A tyrosine on a loop of the target, a YdhG-like domain-containing protein from the Terrabacteria group, sits among side chains from the framework and all three CDRs of a nanobody. No experiment lies behind what follows: structures and effects on binding are all computed.

Target sequence: MMAAPASVEEYLVALPERQRVALGMLRKTIKAAAPGVTEAISYGMPAFKLNGRFLVSYAAFRNHCSLFPASEAVREALGEELKPYFTGKGTIRFSADEPLPGALVKRIVQVRIEEIAARSRR

Starting nanobody: QVQLQESGGGLVQPGGSLRLSCAASGRISSIYIASWFRQAPGKEREFVAVAIDGPDETFYADSVQGRFTVSRDDAKNTVYLQMNSLKPEDTAVYYCAIDLDPSAPGEDPYWGQGTQVTVSA

Predicted starting complex, target first:
């Protein structure tokens, strides 16, 4: 039985260069913004978890890259700044040639951390 | 409340095809993540395929890549799994799962009851 990618590194090295570079930078930005996160493969994609809870996930597709999730809390906190990237019900889409600004990624992560903390206290 | 009903399973020969459907009913505004998992006897449930929120956002387990295609019809709240070039190792109960809430992906999905797929000569 053939195994799925065992690690985020295996996922990234299999990508075309432009996407690998873009997602590699995204990965570093998220790790810096969320001390204590762990990495895993979820739904076949790189995911970050914090205290066992889903924080964010990211992936490359044929013609774009995406960051998940853009929850209601994330959308409310970032407002118009997120709007150019937001699609669907909770997806942040970007091009490997136009990566998300690092400051925006950090804010998304910060909101997700607070959201997770609030849900855990329940 | 949300209920999921899978259909389309059955017995098929190696190399054959099946199309699974998963119809969601109840209080559904829209589906955020739609996914398929499978469980063979004596094994843990494993990921098969996912169709995420945005257009063209699908992923597959390596073991089914190129053979299976997940799709969704959001107007009908229905998720599909087209399974081609089936192998005996694809034999399992296939489960549909959906997430409606972007704030907690994968943490409390709705699950169907499963549909049996058997691939044997």
């Amino acid at each position: 039985m053939m195994a799925a990618p065992a690690s985020v590194e295996e996922y990234l090295v299999a990508l075309p260069e432009r996407q690998r570079v873009a997602l590699g930078m995204l990965r570093k930005t998220i790790k810096a913004a969320a001390p204590g996160v762990t990495e895993a493969i979820s739904y076949g994609m790189p995911a970050f978890k914090l205290n066992g809870r889903f924080l964010v996930s990211y992936a490359a597709f044929r013609n774009h890259c995406s960051l998940f999730p853009a929850s209601e809390a994330v959308r409310e906190a970032l407002g118009e700044e997120l709007k150019p990237y937001f699609t669907g019900k909770g997806t942040i889409r970007f091009s490997a040639d136009e990566p998300l600004p690092g400051a925006l990624v950090k804010r998304i992560v910060q909101v997700r951390i607070e959201e997770i903390a609030a849900r855990s206290r329940r | 409340q949300v209920q999921l009903q899978e259909s389309g399973g059955g017995l098929v020969q190696p190399g054959g095809s099946l199309r699974l459907s998963c119809a969601a009913s109840g209080r559904i505004s829209s589906i955020y993540i739609a996914s398929w998992f499978r469980q063979a006897p004596g094994k843990e449930r494993e990921f098969v395929a996912v169709a995420i929120d945005g257009p063209d956002e699908t992923f597959y387990a390596d073991s089914v890549q190129g053979r299976f295609t997940v799709s969704r019809d959001d107007a009908k709240n229905t998720v599909y799994l087209q399974m081609n070039s089936l192998k005996p190792e694809d034999t399992a109960v296939y489960y549909c799962a959906i997430d409606l809430d972007p704030s907690a992906p994968g943490e409390d999905p709705y699950w169907g009851q499963g549909t049996q797929v058997t691939v044997s000569a």

Numbering runs sequentially along each chain, not by an antibody scheme. The tyrosine is target Y43, close to a hydrophobic patch of M45, F61 and F68. The site also includes the G88–T91 loop and several arginines. Each variant is compared with the parent sequence, the best design so far, and swaps always refer to the binder.

## Variant 1

True or false: S30L with E107G would boost the binder's affinity.

Prediction: False; affinity goes down. In CDR1, S30 hydrogen-bonds to target K89, whereas leucine only rests against it. In CDR3, E107 forms a salt bridge with target R53 and a hydrogen bond to the backbone of target F54, and glycine keeps neither. Either loss of polar pairing could be responsible.

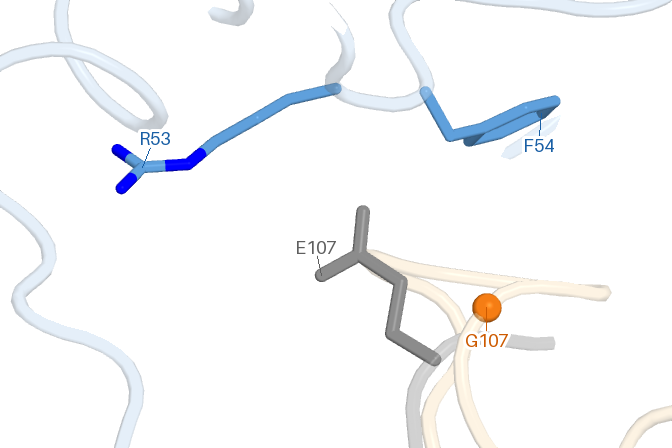
E107G near target R53 and F54, with the old side chain gray, the new one orange and target residues blue. Here and below, any dashes link polar atoms that lie close in one sampled model; the description keeps to bonds found in a majority of the models.

## Variant 2

Are D53S and P55G, both in CDR2, expected to increase affinity?

Prediction: No; little change is expected, and the parent stays. Binder D53 hydrogen-bonds along target K89, G90 and T91, while serine holds only K89. Neither proline nor glycine at 55 makes lasting contact. The full set of aspartate bonds appears dispensable.

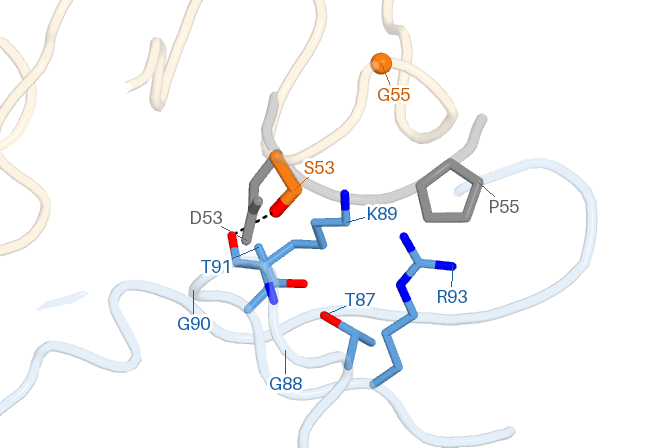
D53S and P55G beside target T87–T91 and R93.

## Variant 3

Relative to the parent sequence, would Y32H with E57W raise or lower binding?

Prediction: Lower it sharply, most likely. In CDR1, Y32 lies against target P69, K89 and G90. In CDR2, E57 touches target F61 and F68, hydrogen-bonds to H64 and S66, and pairs with R93. The variant cannot be placed reliably on the target, so its new contacts are unknown and neither swap can be singled out.

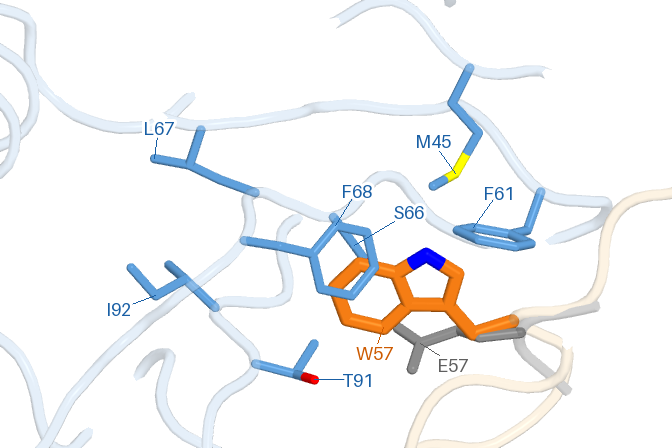
E57W laid onto the parent's pose, near target M45, F61, S66, F68 and T91.

## Variant 4

Would you expect P55W with E57W to loosen the binder's hold?

Prediction: Yes, it loosens greatly. W55, like the proline, finds no stable partner. W57 lies against target F61, S66 and T91 but gives up the glutamate's hydrogen bonds and salt bridge. Both variants containing E57W fare badly, suggesting that a bulky ring is a poor substitute for a carboxylate here.

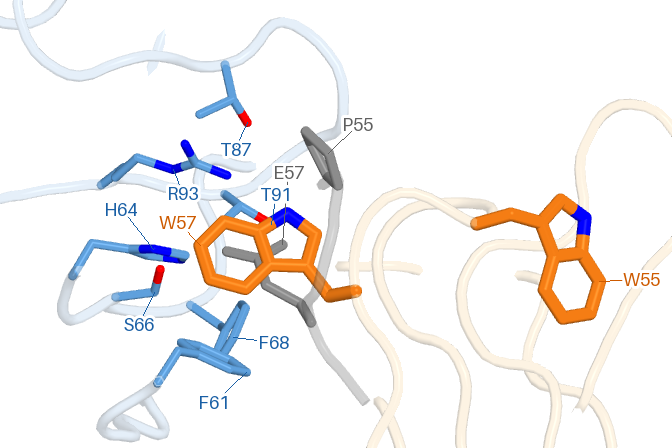
E57W and P55W near target F61, H64, S66, F68 and R93.

## Variant 5

Up, down or flat: how does V50L with P55W affect binding?

Prediction: Far down. In CDR2, leucine keeps the valine's contact with target Y43. W55 now reaches target M45, F61, F68 and T91, hydrogen-bonding to the last. But the binder shifts, and its Y32, I52 and D53 lose contact with target K89, M45 and G88, respectively. The added bulk may displace a better fit.

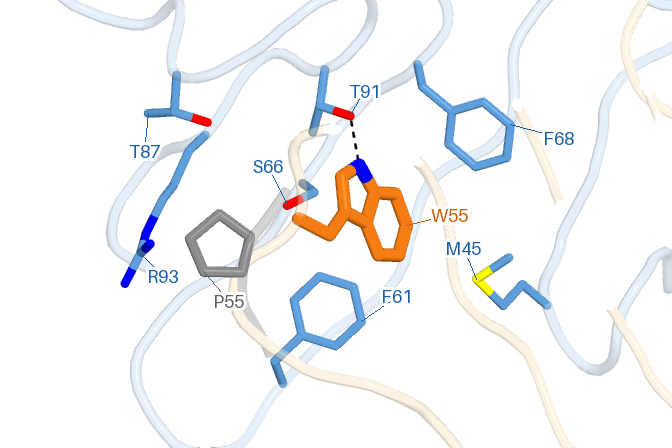
P55W among target M45, F61, F68 and T91.

## Variant 6

True or false: Y32F with F59L would strengthen binding.

Prediction: True, affinity goes up substantially, and this becomes the parent sequence. F32 still touches target G90, without the tyrosine's hydrogen bond or its contacts with P69 and K89. In CDR2, L59 keeps target M45 and F61 but leaves A59. The backbone of binder G106 gains a hydrogen bond to target Y43, while binder D53 loses two backbone partners and E57 its salt bridge. These contacts do not readily explain so large a gain, and the swaps share the credit.

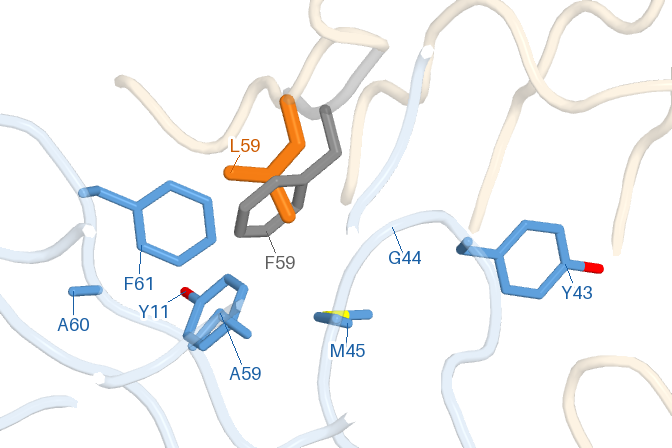
F59L near target M45, A59 and F61.

## Variant 7

Is D53E with L59Y expected to increase affinity?

Prediction: No; a decrease is expected. The longer E53 adds hydrogen bonds to target G90 and T91. Y59, however, abandons target M45 and F61 for Y11 and G44. Losing that hydrophobic contact plausibly outweighs the new bonds, though the swaps are not separated.

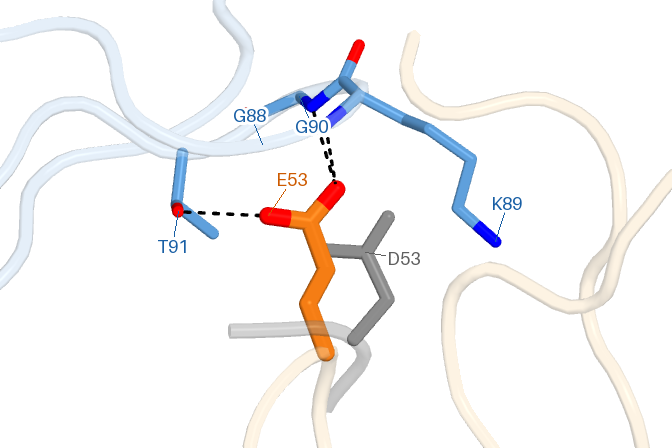
D53E beside target G88, K89, G90 and T91.

## Variant 8

Would P105F with E107I, both in CDR3, raise or lower binding?

Prediction: Lower it, most likely. Where P105 touches only target F54, phenylalanine also reaches Y43, M45, S57 and F68. I107 stays against target F54 but cannot make the glutamate's salt bridge to R53 or its hydrogen bond. Binder G106 also loses its bond to target Y43. Wider packing apparently fails to repay the polar losses.

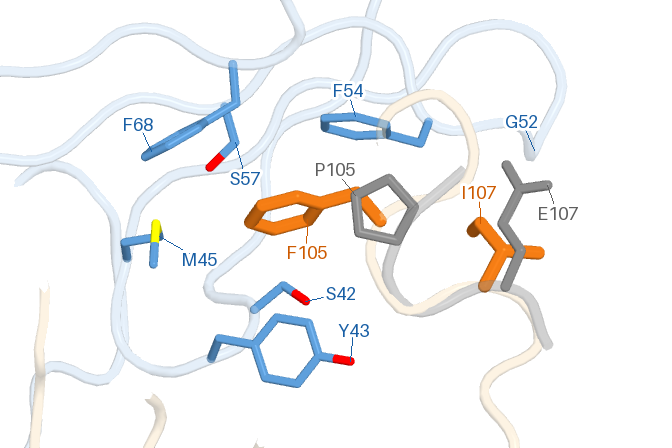
P105F and E107I near target Y43, M45, F54, S57 and F68.

## Variant 9

Would you expect D56V to loosen the hold?

Prediction: No, the hold is about the same, and the swap is not kept. In CDR2, D56 only grazes target F61 and H64, and valine just brushes these and R93. Binder D53 and E57 regain polar contacts while P55 loses one. Position 56 seems too peripheral to matter much.

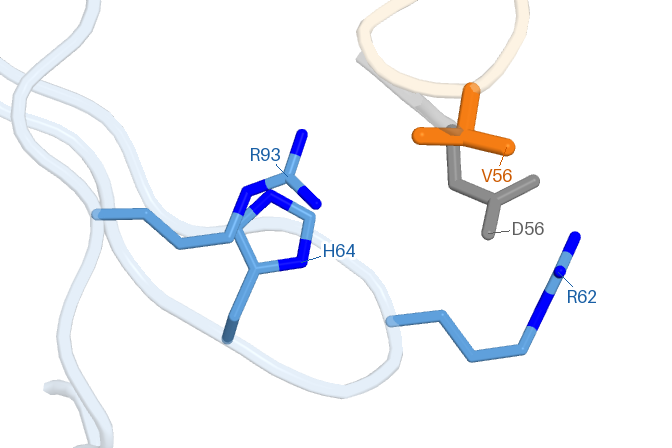
D56V near target R62, H64 and R93.

## Variant 10

Up, down or flat: what does I33F with G54D do to binding?

Prediction: Up, and both swaps join the parent sequence. In CDR1, I33 touches target Y43, and the larger phenylalanine spans Y43 and M45, though binder I52 lets go of M45. In CDR2, G54 hardly reaches target T91, whereas aspartate forms a salt bridge with R93. Both changes suit their surroundings, and either could help.

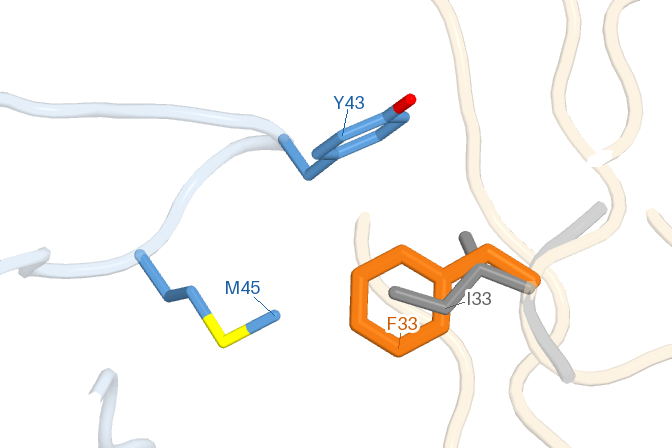
I33F beside target Y43 and M45.

## Variant 11

True or false: D54F with L100I would boost affinity.

Prediction: False; affinity stays roughly level, so the parent stands. The new phenylalanine trades the salt bridge with target R93 for contact with T87 and G88. At CDR3 position 100, neither side chain engages the target consistently. Binder D53 gains a salt bridge to target K89 and a hydrogen bond to G90, which may compensate.

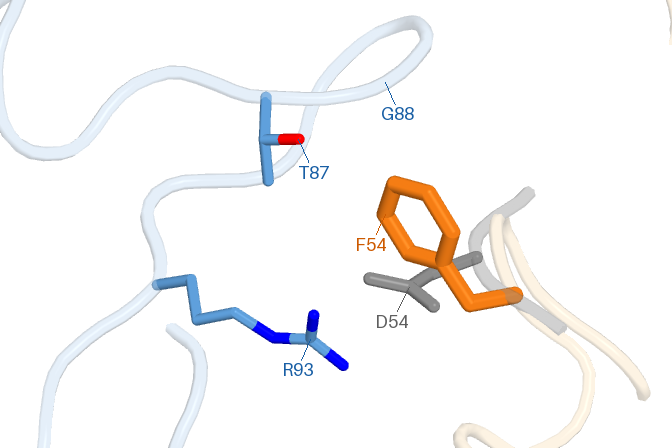
D54F near target T87, G88 and R93.

## Variant 12

Is P105I expected to increase affinity?

Prediction: Yes, an increase is expected, and the swap is carried forward. Isoleucine keeps the proline's contact with target F54 and adds Y43, while binder F33 now reaches target F68. Binding improves in the model even though binder G106 loses its hydrogen bond and D53 leaves target G88. This lone swap suggests that a branched hydrophobic side chain fits well between the two aromatic rings.

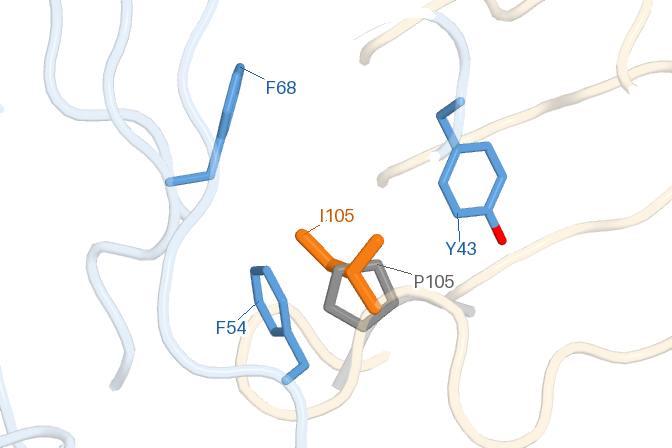
P105I near target Y43, F54 and F68.

## Variant 13

Relative to the parent sequence, would D54Q raise or lower binding?

Prediction: Neither; binding would likely stay about level, and D54 remains. Glutamine hydrogen-bonds to target T87 in place of pairing with R93, and binder D56 takes over that salt bridge. With phenylalanine also tolerated here, I33F looks the likelier source of the gain in variant 10, though it is never tried alone.

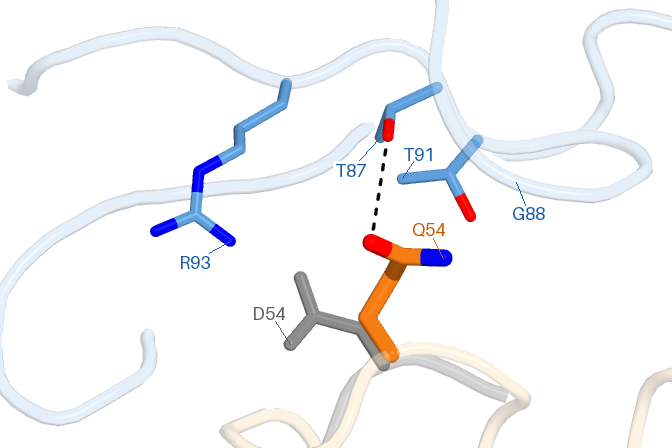
D54Q near target T87, G88, T91 and R93.

## Variant 14

Would you expect I105W with E107W to loosen the hold?

Prediction: Yes, it loosens greatly. W105 keeps target Y43 and F54 and adds S57. W107 spreads over target R53, F54, I116 and R119 but forfeits the glutamate's salt bridge and hydrogen bond. The backbones of binder S30 and L100 also lose their bonds to target K89, hinting that two large rings disturb the fit further away.

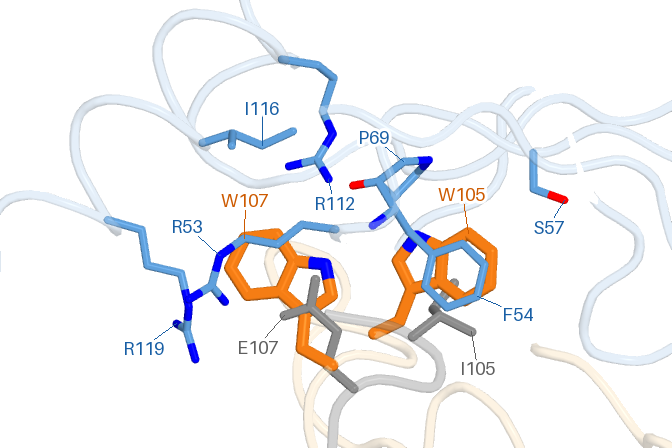
E107W and I105W near target R53, F54, S57, I116 and R119.

## Variant 15

Up, down or flat: how does F33N with I52T affect binding?

Prediction: Down. F33 covers target Y43, M45 and F68, whereas the small, polar asparagine only skims Y43. In CDR2, threonine keeps the isoleucine's contact with target F68, with less nonpolar surface. Weaker cover of the hydrophobic patch is the likely cause.

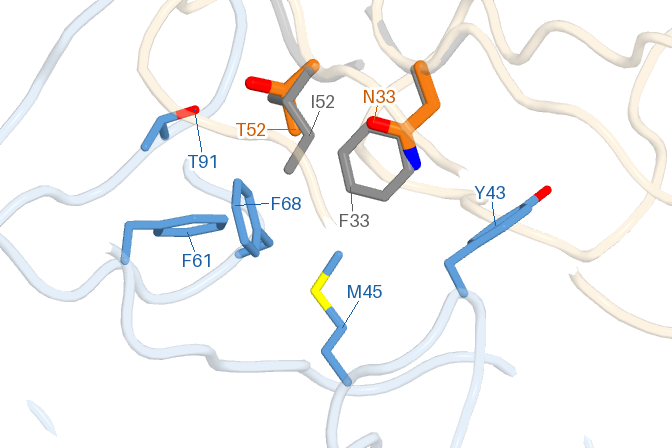
F33N and I52T near target Y43, M45, F61 and F68.

## What the target wants

The best design is variant 12, which carries Y32F, I33F, G54D, F59L and P105I. It is predicted to bind far better than the starting nanobody, with a confidently modelled interface.

Final sequence: QVQLQESGGGLVQPGGSLRLSCAASGRISSIFFASWFRQAPGKEREFVAVAIDDPDETLYADSVQGRFTVSRDDAKNTVYLQMNSLKPEDTAVYYCAIDLDPSAIGEDPYWGQGTQVTVSA

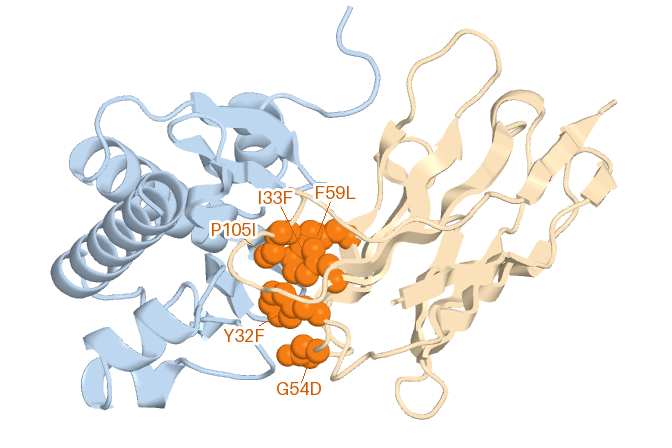
The final complex, with the target pale blue, the binder pale orange and side chains that differ from the start as orange spheres.

The predictions favor a close hydrophobic fit around target Y43, M45, F54, F61 and F68. The binder supplies this with phenylalanine at 33, leucine at 59 and isoleucine at 105, backed by F37, F47, V50 and I52, while F32 lies against target F68, K89 and G90. Of these choices, only I105 is supported by a swap made alone.

Around that core, they favor keeping two binder glutamates: E57 for target H64 and S66, and E107 for target R53 and the F54 backbone. Every variant replacing either is predicted to bind worse, although each carries a second swap. Binder S30, D99 and S103 add hydrogen bonds to target K89, Y43 and R119, respectively, while binder positions 54 and 56 appear permissive.

The predictions disfavor the tryptophan-bearing variants at 55, 57, 105 and 107, and those with asparagine at 33 or tyrosine at 59. Above all, they discourage adding bulk at the cost of a glutamate's polar contacts or of the existing fit on the hydrophobic patch.